Student: A tryptophan sits in the first helix of this target, a TipAS antibiotic-recognition domain protein from Actinomycetota, and a 68-residue minibinder lies against it.

The target is: MSQYEQEVEKRWGDTSEYRQSKERTSRYSPADFELAKVDQEAATEAFAYAYGNSLPITSSEAQAAVIAHRDAISKWFYDCSVEMQKNLALMYVSDERFKKYYDDRLRGLAQYVHDAIVAQPN

The starting binder is: PPPLSPREKARQFRRLFPEFIRAAFEYYKETGDRIAFYSFLFHMGVPSEVLEAIEEELEEEEEEEEEE

Folding the sequences together gives this model.
């Protein structure tokens, strides 16, 4: 294990999030992963709908997509806090390559997703 | 049926997040920032024992393509 891999393990290896995801996925079949994908895509489609109709990031439609996005992670992997979700959102917009999942659907969608997630009340 | 191995789980996570995982790996190969690569996978829900398997699989695929 490299020095970087050991550092990642130190930072996150004992977190409740890693423990939850390890435990939950230990019993998953490929079909379970397909169902997780369905939930992720549904949240993505909800964001695309809100953005494609020029709805504000604070609209009920955009915030419902934010909840669906967090709920998809919480259902399948780990209890996703708003803080953890915001960290993930920051990563979506940190590099043009990370934006691709969203922006291939609609130009600018990644930034909209990030902004909606950051705007949610705590 | 028996539980999925780390390599089998790696393939399942890659089917779930193919664009994100490929983008993170390419960013890492260009910048050398493995911490960011692993951090992104962590936040998407990838458990620690699967992180190494994903990286190994992606590196093996590059080597195989080069060898033809």
């Amino acid at each position: 294990m490299s020095q970087y891999e050991q550092e990642v393990e130190k930072r996150w290896g004992d977190t409740s999030e890693y423990r939850q995801s390890k435990e939950r996925t230990s019993r998953y079949s490929p079909a379970d992963f397909e169902l997780a994908k369905v939930d992720q895509e549904a949240a993505t489609e909800a964001f695309a709908y809100a953005y494609g109709n020029s709805l504000p990031i604070t609209s009920s439609e955009a915030q419902a997509a934010v909840i669906a996005h967090r709920d998809a992670i919480s259902k399948w992997f780990y209890d996703c806090s708003v803080e953890m979700q915001k960290n993930l959102a920051l990563m979506y917009v940190s590099d043009e390559r990370f934006k691709k999942y969203y922006d291939d659907r609609l130009r600018g969608l990644a930034q909209y997703v990030h902004d909606a997630i950051v705007a949610q009340p705590n | 049926p028996p539980p999925l191995s780390p390599r089998e789980k790696a393939r399942q996570f890659r089917r779930l997040f193919p664009e994100f995982i490929r983008a993170a790996f390419e960013y890492y190969k260009e910048t050398g920032d493995r911490i960011a690569f692993y951090s992104f996978l962590f936040h998407m829900g990838v458990p620690s024992e699967v992180l190494e398997a994903i990286e190994e699989e992606l590196e093996e695929e590059e080597e195989e393509e080069e060898e033809e």

How do we judge mutations to the binder?

Tutor: We compare each variant with the reference, the best design so far. Both the structures and the verdicts on binding come from computation rather than measurement.

Student: Binder R34 touches target Y4, F42 sits against target W12, E17, Y18 and M84, and E49 meets target K22. Would R34->Y, F42->L and E49->D together mature affinity?

Tutor: No, predicted affinity erodes sharply, and no reliable complex emerges. Leucine may underfill the ring's aromatic surroundings, but any of the three could be responsible.

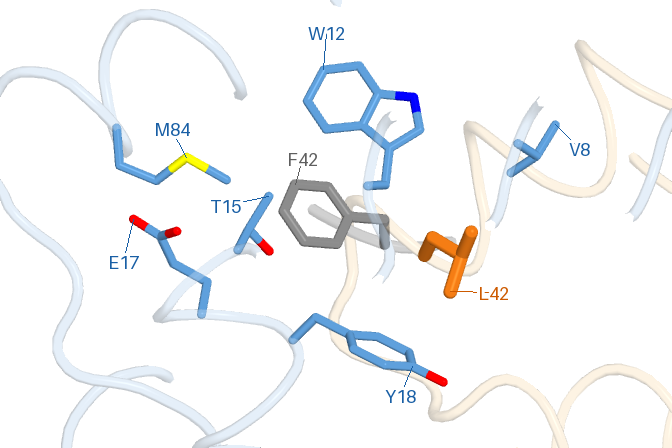
F42->L near target W12, Y18 and M84, with the old side chain gray, the new one orange and target residues blue. Only one of the repeated predictions is pictured each time, with dashes for its possible hydrogen bonds; a bond that most other predictions lack is treated as absent in the text.

Student: Binder F17, in a loop, rests on target Q40. How does F17->Y bind compared with the reference?

Tutor: Much more tightly, by prediction. Tyrosine keeps that contact, and binder L16 gains a backbone hydrogen bond to target Q40, while binder G45 loses one to target S21. A hydroxyl-bearing ring may suit this polar neighbor better. Y17 is carried forward.

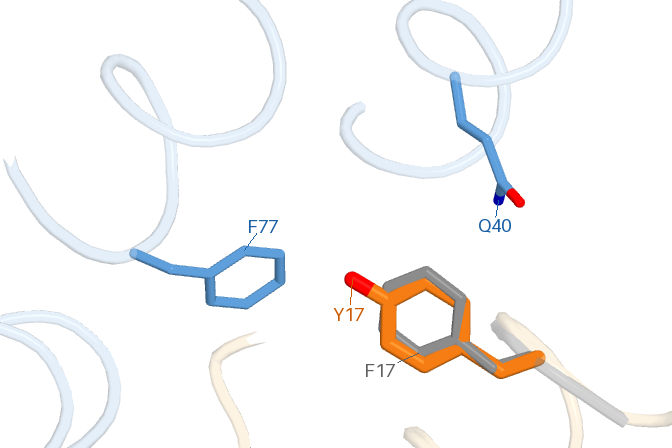
F17->Y beside target Q40 and F77.

Student: Binder Y38 covers target Y4 and V8, P47 touches target K22, and E52 lies near the like-charged target E5. Does Y38->K with P47->Q and E52->L retain, exceed or fall short of the reference's binding?

Tutor: It falls far short in the prediction, with no trustworthy placement. Losing the ring or the rigid proline might outweigh any relief of repulsion.

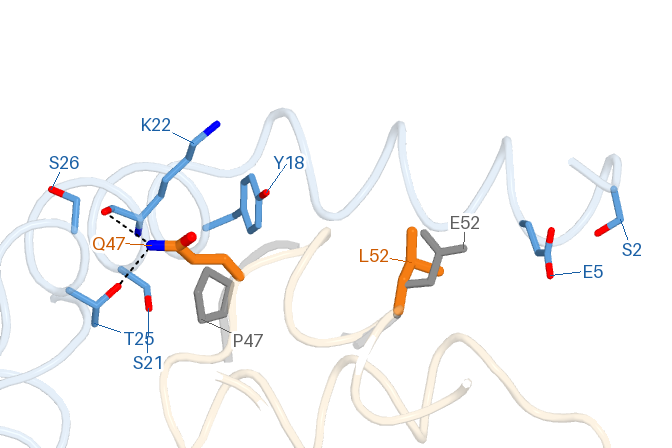
P47->Q and E52->L near target E5, Y18 and K22.

Student: Binder A23 nestles against target R97 and F98, I35 touches target E7, and G45 grazes target S21, F77 and Y78. Do A23->D, I35->D and G45->F give tighter binding?

Tutor: No, modelled binding is far weaker and the arrangement uncertain. Charges at nonpolar positions and bulk replacing glycine are all plausible causes.

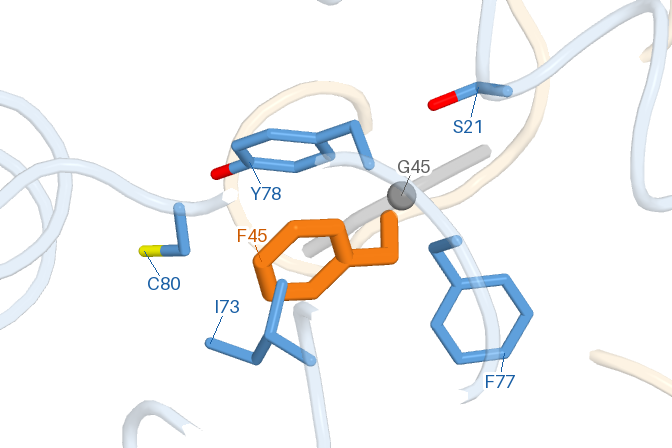
G45->F near target S21, F77 and Y78, with the variant overlaid on the earlier pose.

Student: Binder R15 makes a backbone hydrogen bond with target K37. How does R15->F look?

Tutor: Poor; predicted binding deteriorates greatly. The bond survives and the ring lies against target E34 and K37, but binder F20 trades target Y102 for F98, and binder L16 and F40 each lose a contact. Arginine, which pairs with target E34 in the starting model, probably suits this charged surface better.

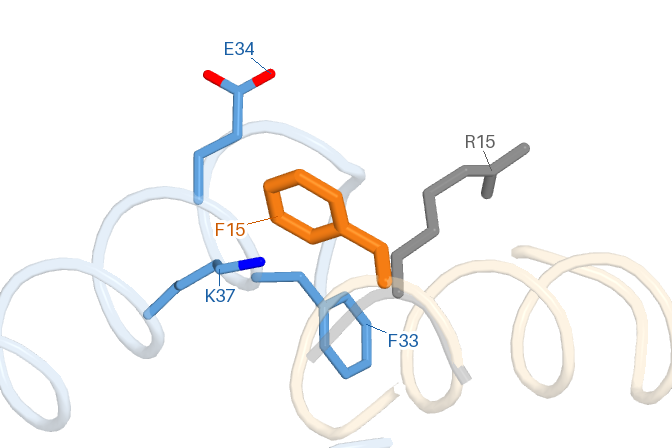
R15->F beside target F33, E34 and K37.

Student: Binder L16 touches target K37 and F77 and hydrogen-bonds to target Q40. A23 meets target R97 and F98, and E26 skims that arginine. Is binding increased, decreased or unchanged by L16->I, A23->L and E26->K?

Tutor: Greatly decreased, as computed. Binder I16 keeps its neighbors without the hydrogen bond, L23 misses target F98, and K26 stays peripheral. Leucine may be too large at 23, though nothing isolates it.

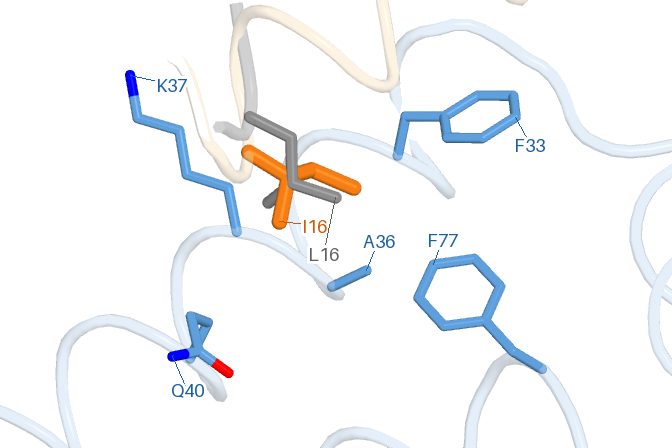
L16->I among target K37, Q40 and F77.

Student: Binder S48 touches and hydrogen-bonds to target Y18. Would S48->E count as affinity maturation?

Tutor: No, predicted affinity stays about flat. Glutamate keeps both interactions but approaches the negative target E9, so any benefit may be offset. The reference keeps serine.

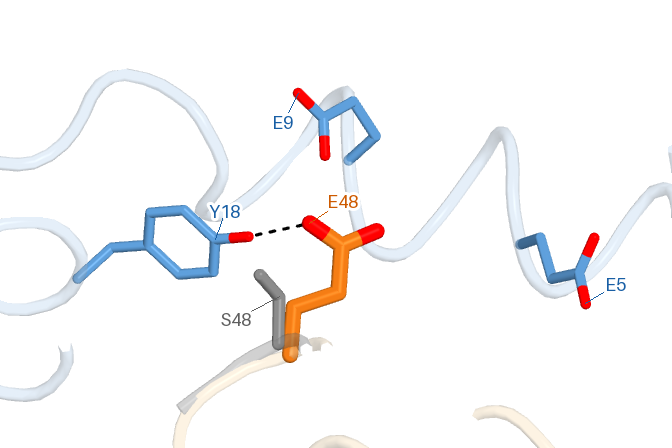
S48->E near target E5, E9 and Y18.

Student: Back to binder Y38, over target Y4 and V8. How does Y38->M alone compare?

Tutor: It is expected to bind far more weakly. Methionine reaches only V8, the binder shifts, and contacts with target E7, L88 and R97 disappear. The broad ring may brace the binder, which would also fit the earlier lysine variant.

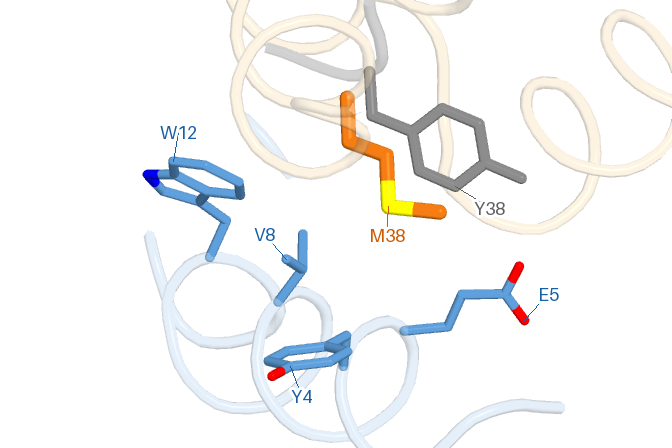
Y38->M beside target Y4, V8 and W12.

Student: Binder F13, in the first helix, lies against target F33 and F77. Does F13->V match, beat or trail the reference?

Tutor: It trails badly in predicted binding, and no dependable pose remains. Valine is presumably too short to bridge the two target rings.

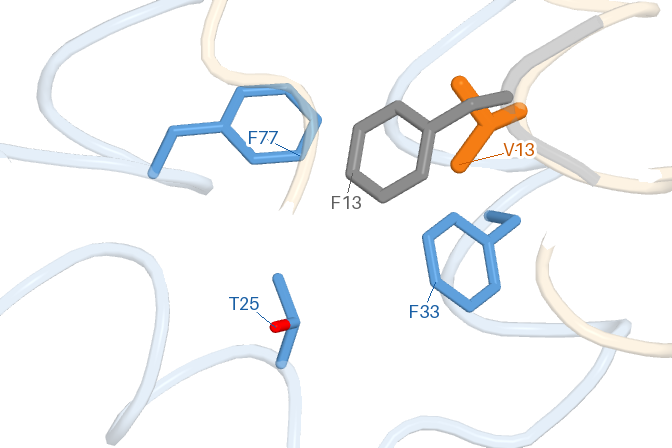
F13->V near target F33 and F77.

Student: Binder F20, in the second helix, sits among target Y92, Y101 and Y102. Does F20->M bind more tightly?

Tutor: No, much less tightly in the model. Methionine still touches all three, so the contacts alone don't explain it. A flat, rigid ring may fit these tyrosines better than a flexible chain.

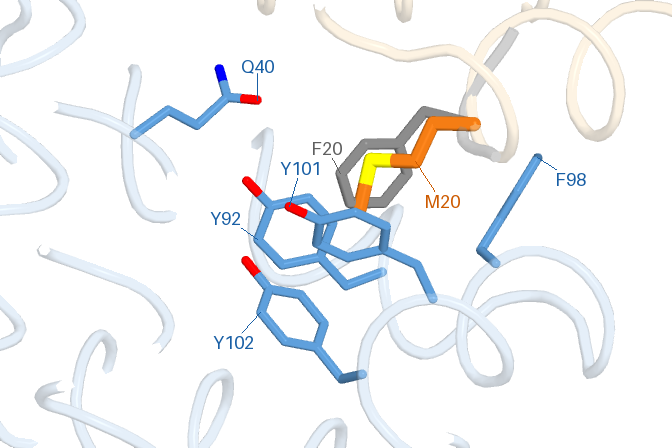
F20->M among target Y92, Y101 and Y102.

Student: Binder E26 only brushes target R97. How does E26->Q look?

Tutor: Unremarkable, with predicted binding essentially unchanged. Glutamine is equally peripheral, so the negative charge seems dispensable. The reference stays.

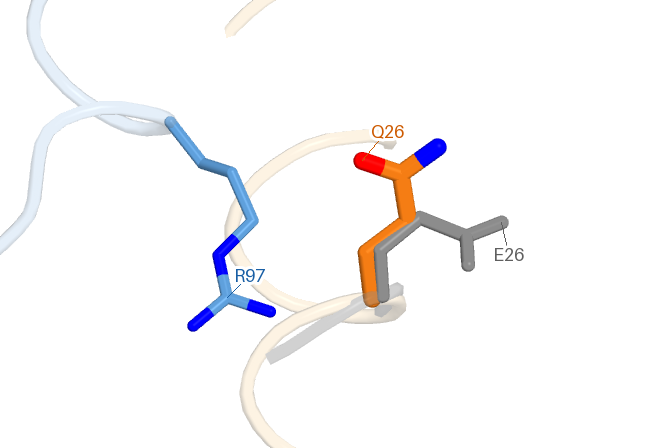
E26->Q near target R97.

Student: Returning to binder F20 and its three target tyrosines, how would you classify F20->N?

Tutor: As a large predicted decrease. The binder docks differently, with asparagine hydrogen-bonding to target T25. As with methionine, the tyrosine cluster appears to need the ring.

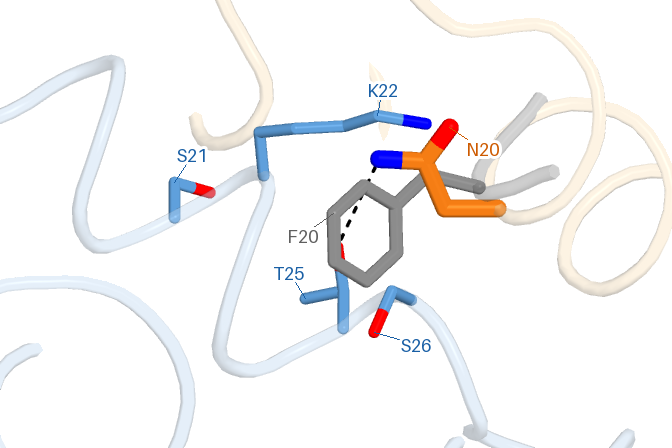
F20->N near target K22 and T25, with the old binder overlaid on the new pose.

Student: Binder P1 has no lasting contact, F40 lies against target L88, M91 and Y92, and S48 bonds to target Y18. Would P1->S, F40->Q and S48->E mature affinity?

Tutor: Yes, predicted affinity improves, and all three are carried forward. Binder Q40 touches target M91 and F98, and binder F20 and M44 gain contact with M91, although binder Y27's contacts and L16's hydrogen bond are lost. Binder E48 bonds to target Y18 through the backbone. Since S48->E alone is neutral and S1 stays off the target, repacking around position 40 is a plausible but unproven explanation.

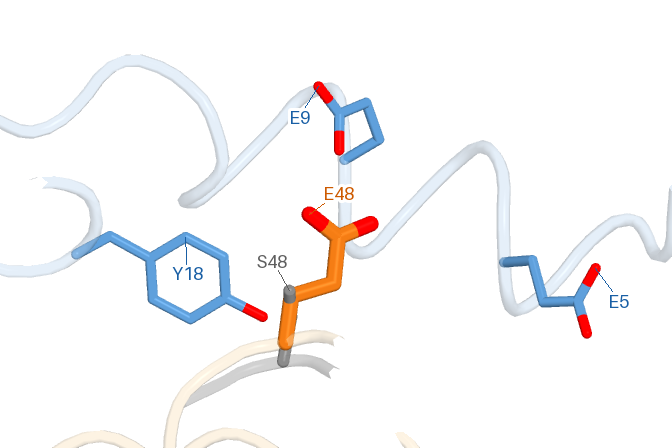
S48->E beside target E5, E9 and Y18.

Student: Binder K9 hydrogen-bonds to the backbone of target T25, and E26 still skims target R97. H43 touches target M84, N87 and L88, with hydrogen bonds to N87 and, through the backbone, Y78. How does K9->L with E26->R and H43->F compare?

Tutor: Its computed binding is far weaker, without a credible complex. Two side-chain hydrogen bonds become impossible and a positive charge appears near target R97, and any of these could matter.

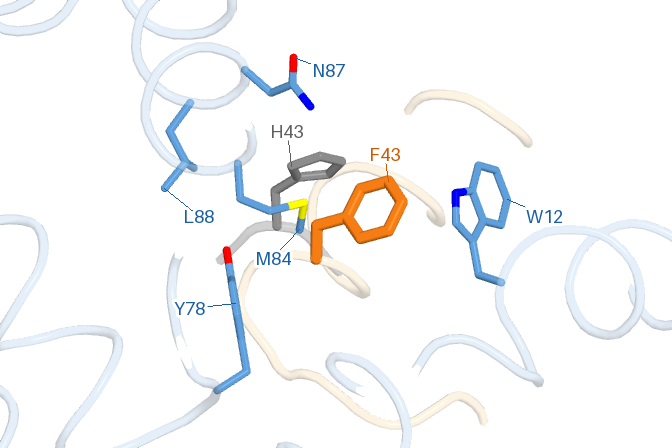
H43->F near target Y78, M84, N87 and L88, with the variant overlaid on the earlier pose.

Student: Binder Q12 touches target P30 and F33, E19 meets target K100 and Y101, and I35 rests on target E7. Does Q12->K with E19->T and I35->E keep up with the reference?

Tutor: It is predicted to fall far short, and its placement is unresolved. Glutamate at 35 might repel target E7, but the other mutations could contribute.

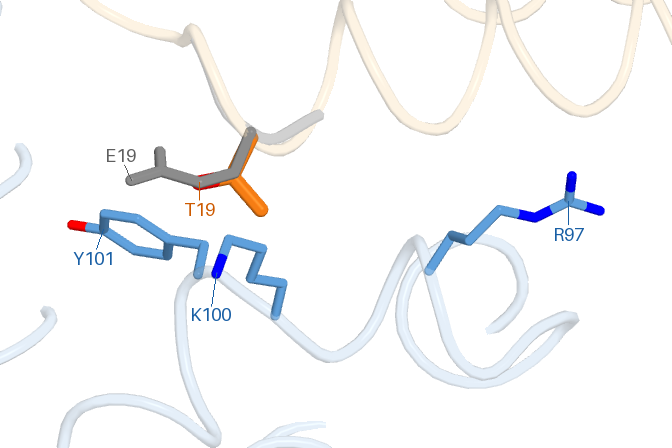
E19->T near target R97, K100 and Y101, with the variant overlaid on the earlier pose.

Student: Suppose Q12->K and I35->E come with H43->M instead, replacing the histidine bonded to target N87 and Y78. Is binding tighter?

Tutor: No, it is expected to be far weaker. The binder sits differently, its K12 and E35 make no stable contact, and its M43 moves to target Q40 and I73. Every variant with an acid at 35 or without H43 fares badly, but always alongside other mutations.

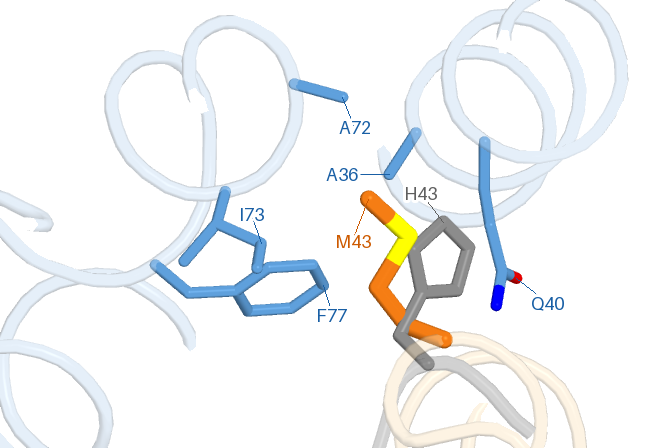
H43->M near target Q40 and I73, with the old binder overlaid on the new pose.

Student: Which design is best overall?

Tutor: The one carrying P1->S, F17->Y, F40->Q and S48->E. Its interface is confidently modelled, and it is predicted to bind far better than the start.

Its sequence is: SPPLSPREKARQFRRLYPEFIRAAFEYYKETGDRIAFYSQLFHMGVPEEVLEAIEEELEEEEEEEEEE

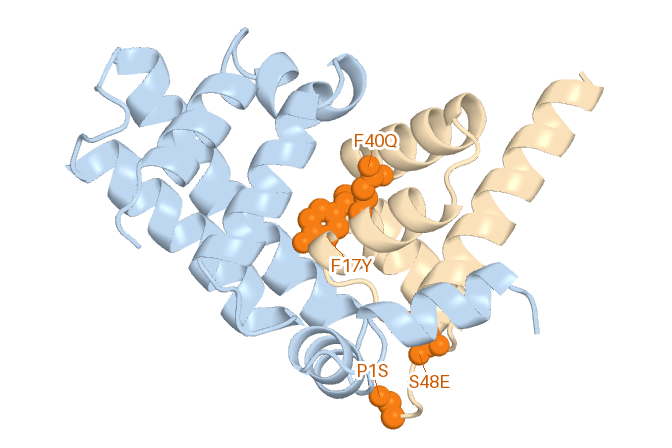
The final complex, with the target pale blue, the binder pale orange and the mutated side chains as orange spheres.

Student: So what does this target want from a binder?

Tutor: The predictions favor aromatic rings at binder F13 against target F33 and F77, F20 among the target tyrosines, and Y38 on the target's first helix. They prefer tyrosine to phenylalanine at 17, and arginine to phenylalanine at 15. Not every ring is needed, since the best design has glutamine at 40.

Combined mutations give weaker support for keeping binder F42 against target W12, a hydrogen-bonding H43 by target N87, a small A23 and a nonpolar I35. Binder position 26 tolerates glutamine, and 48 glutamate. The predictions argue most clearly against smaller or flexible replacements at 13, 20 and 38, and more tentatively against acids facing target E7.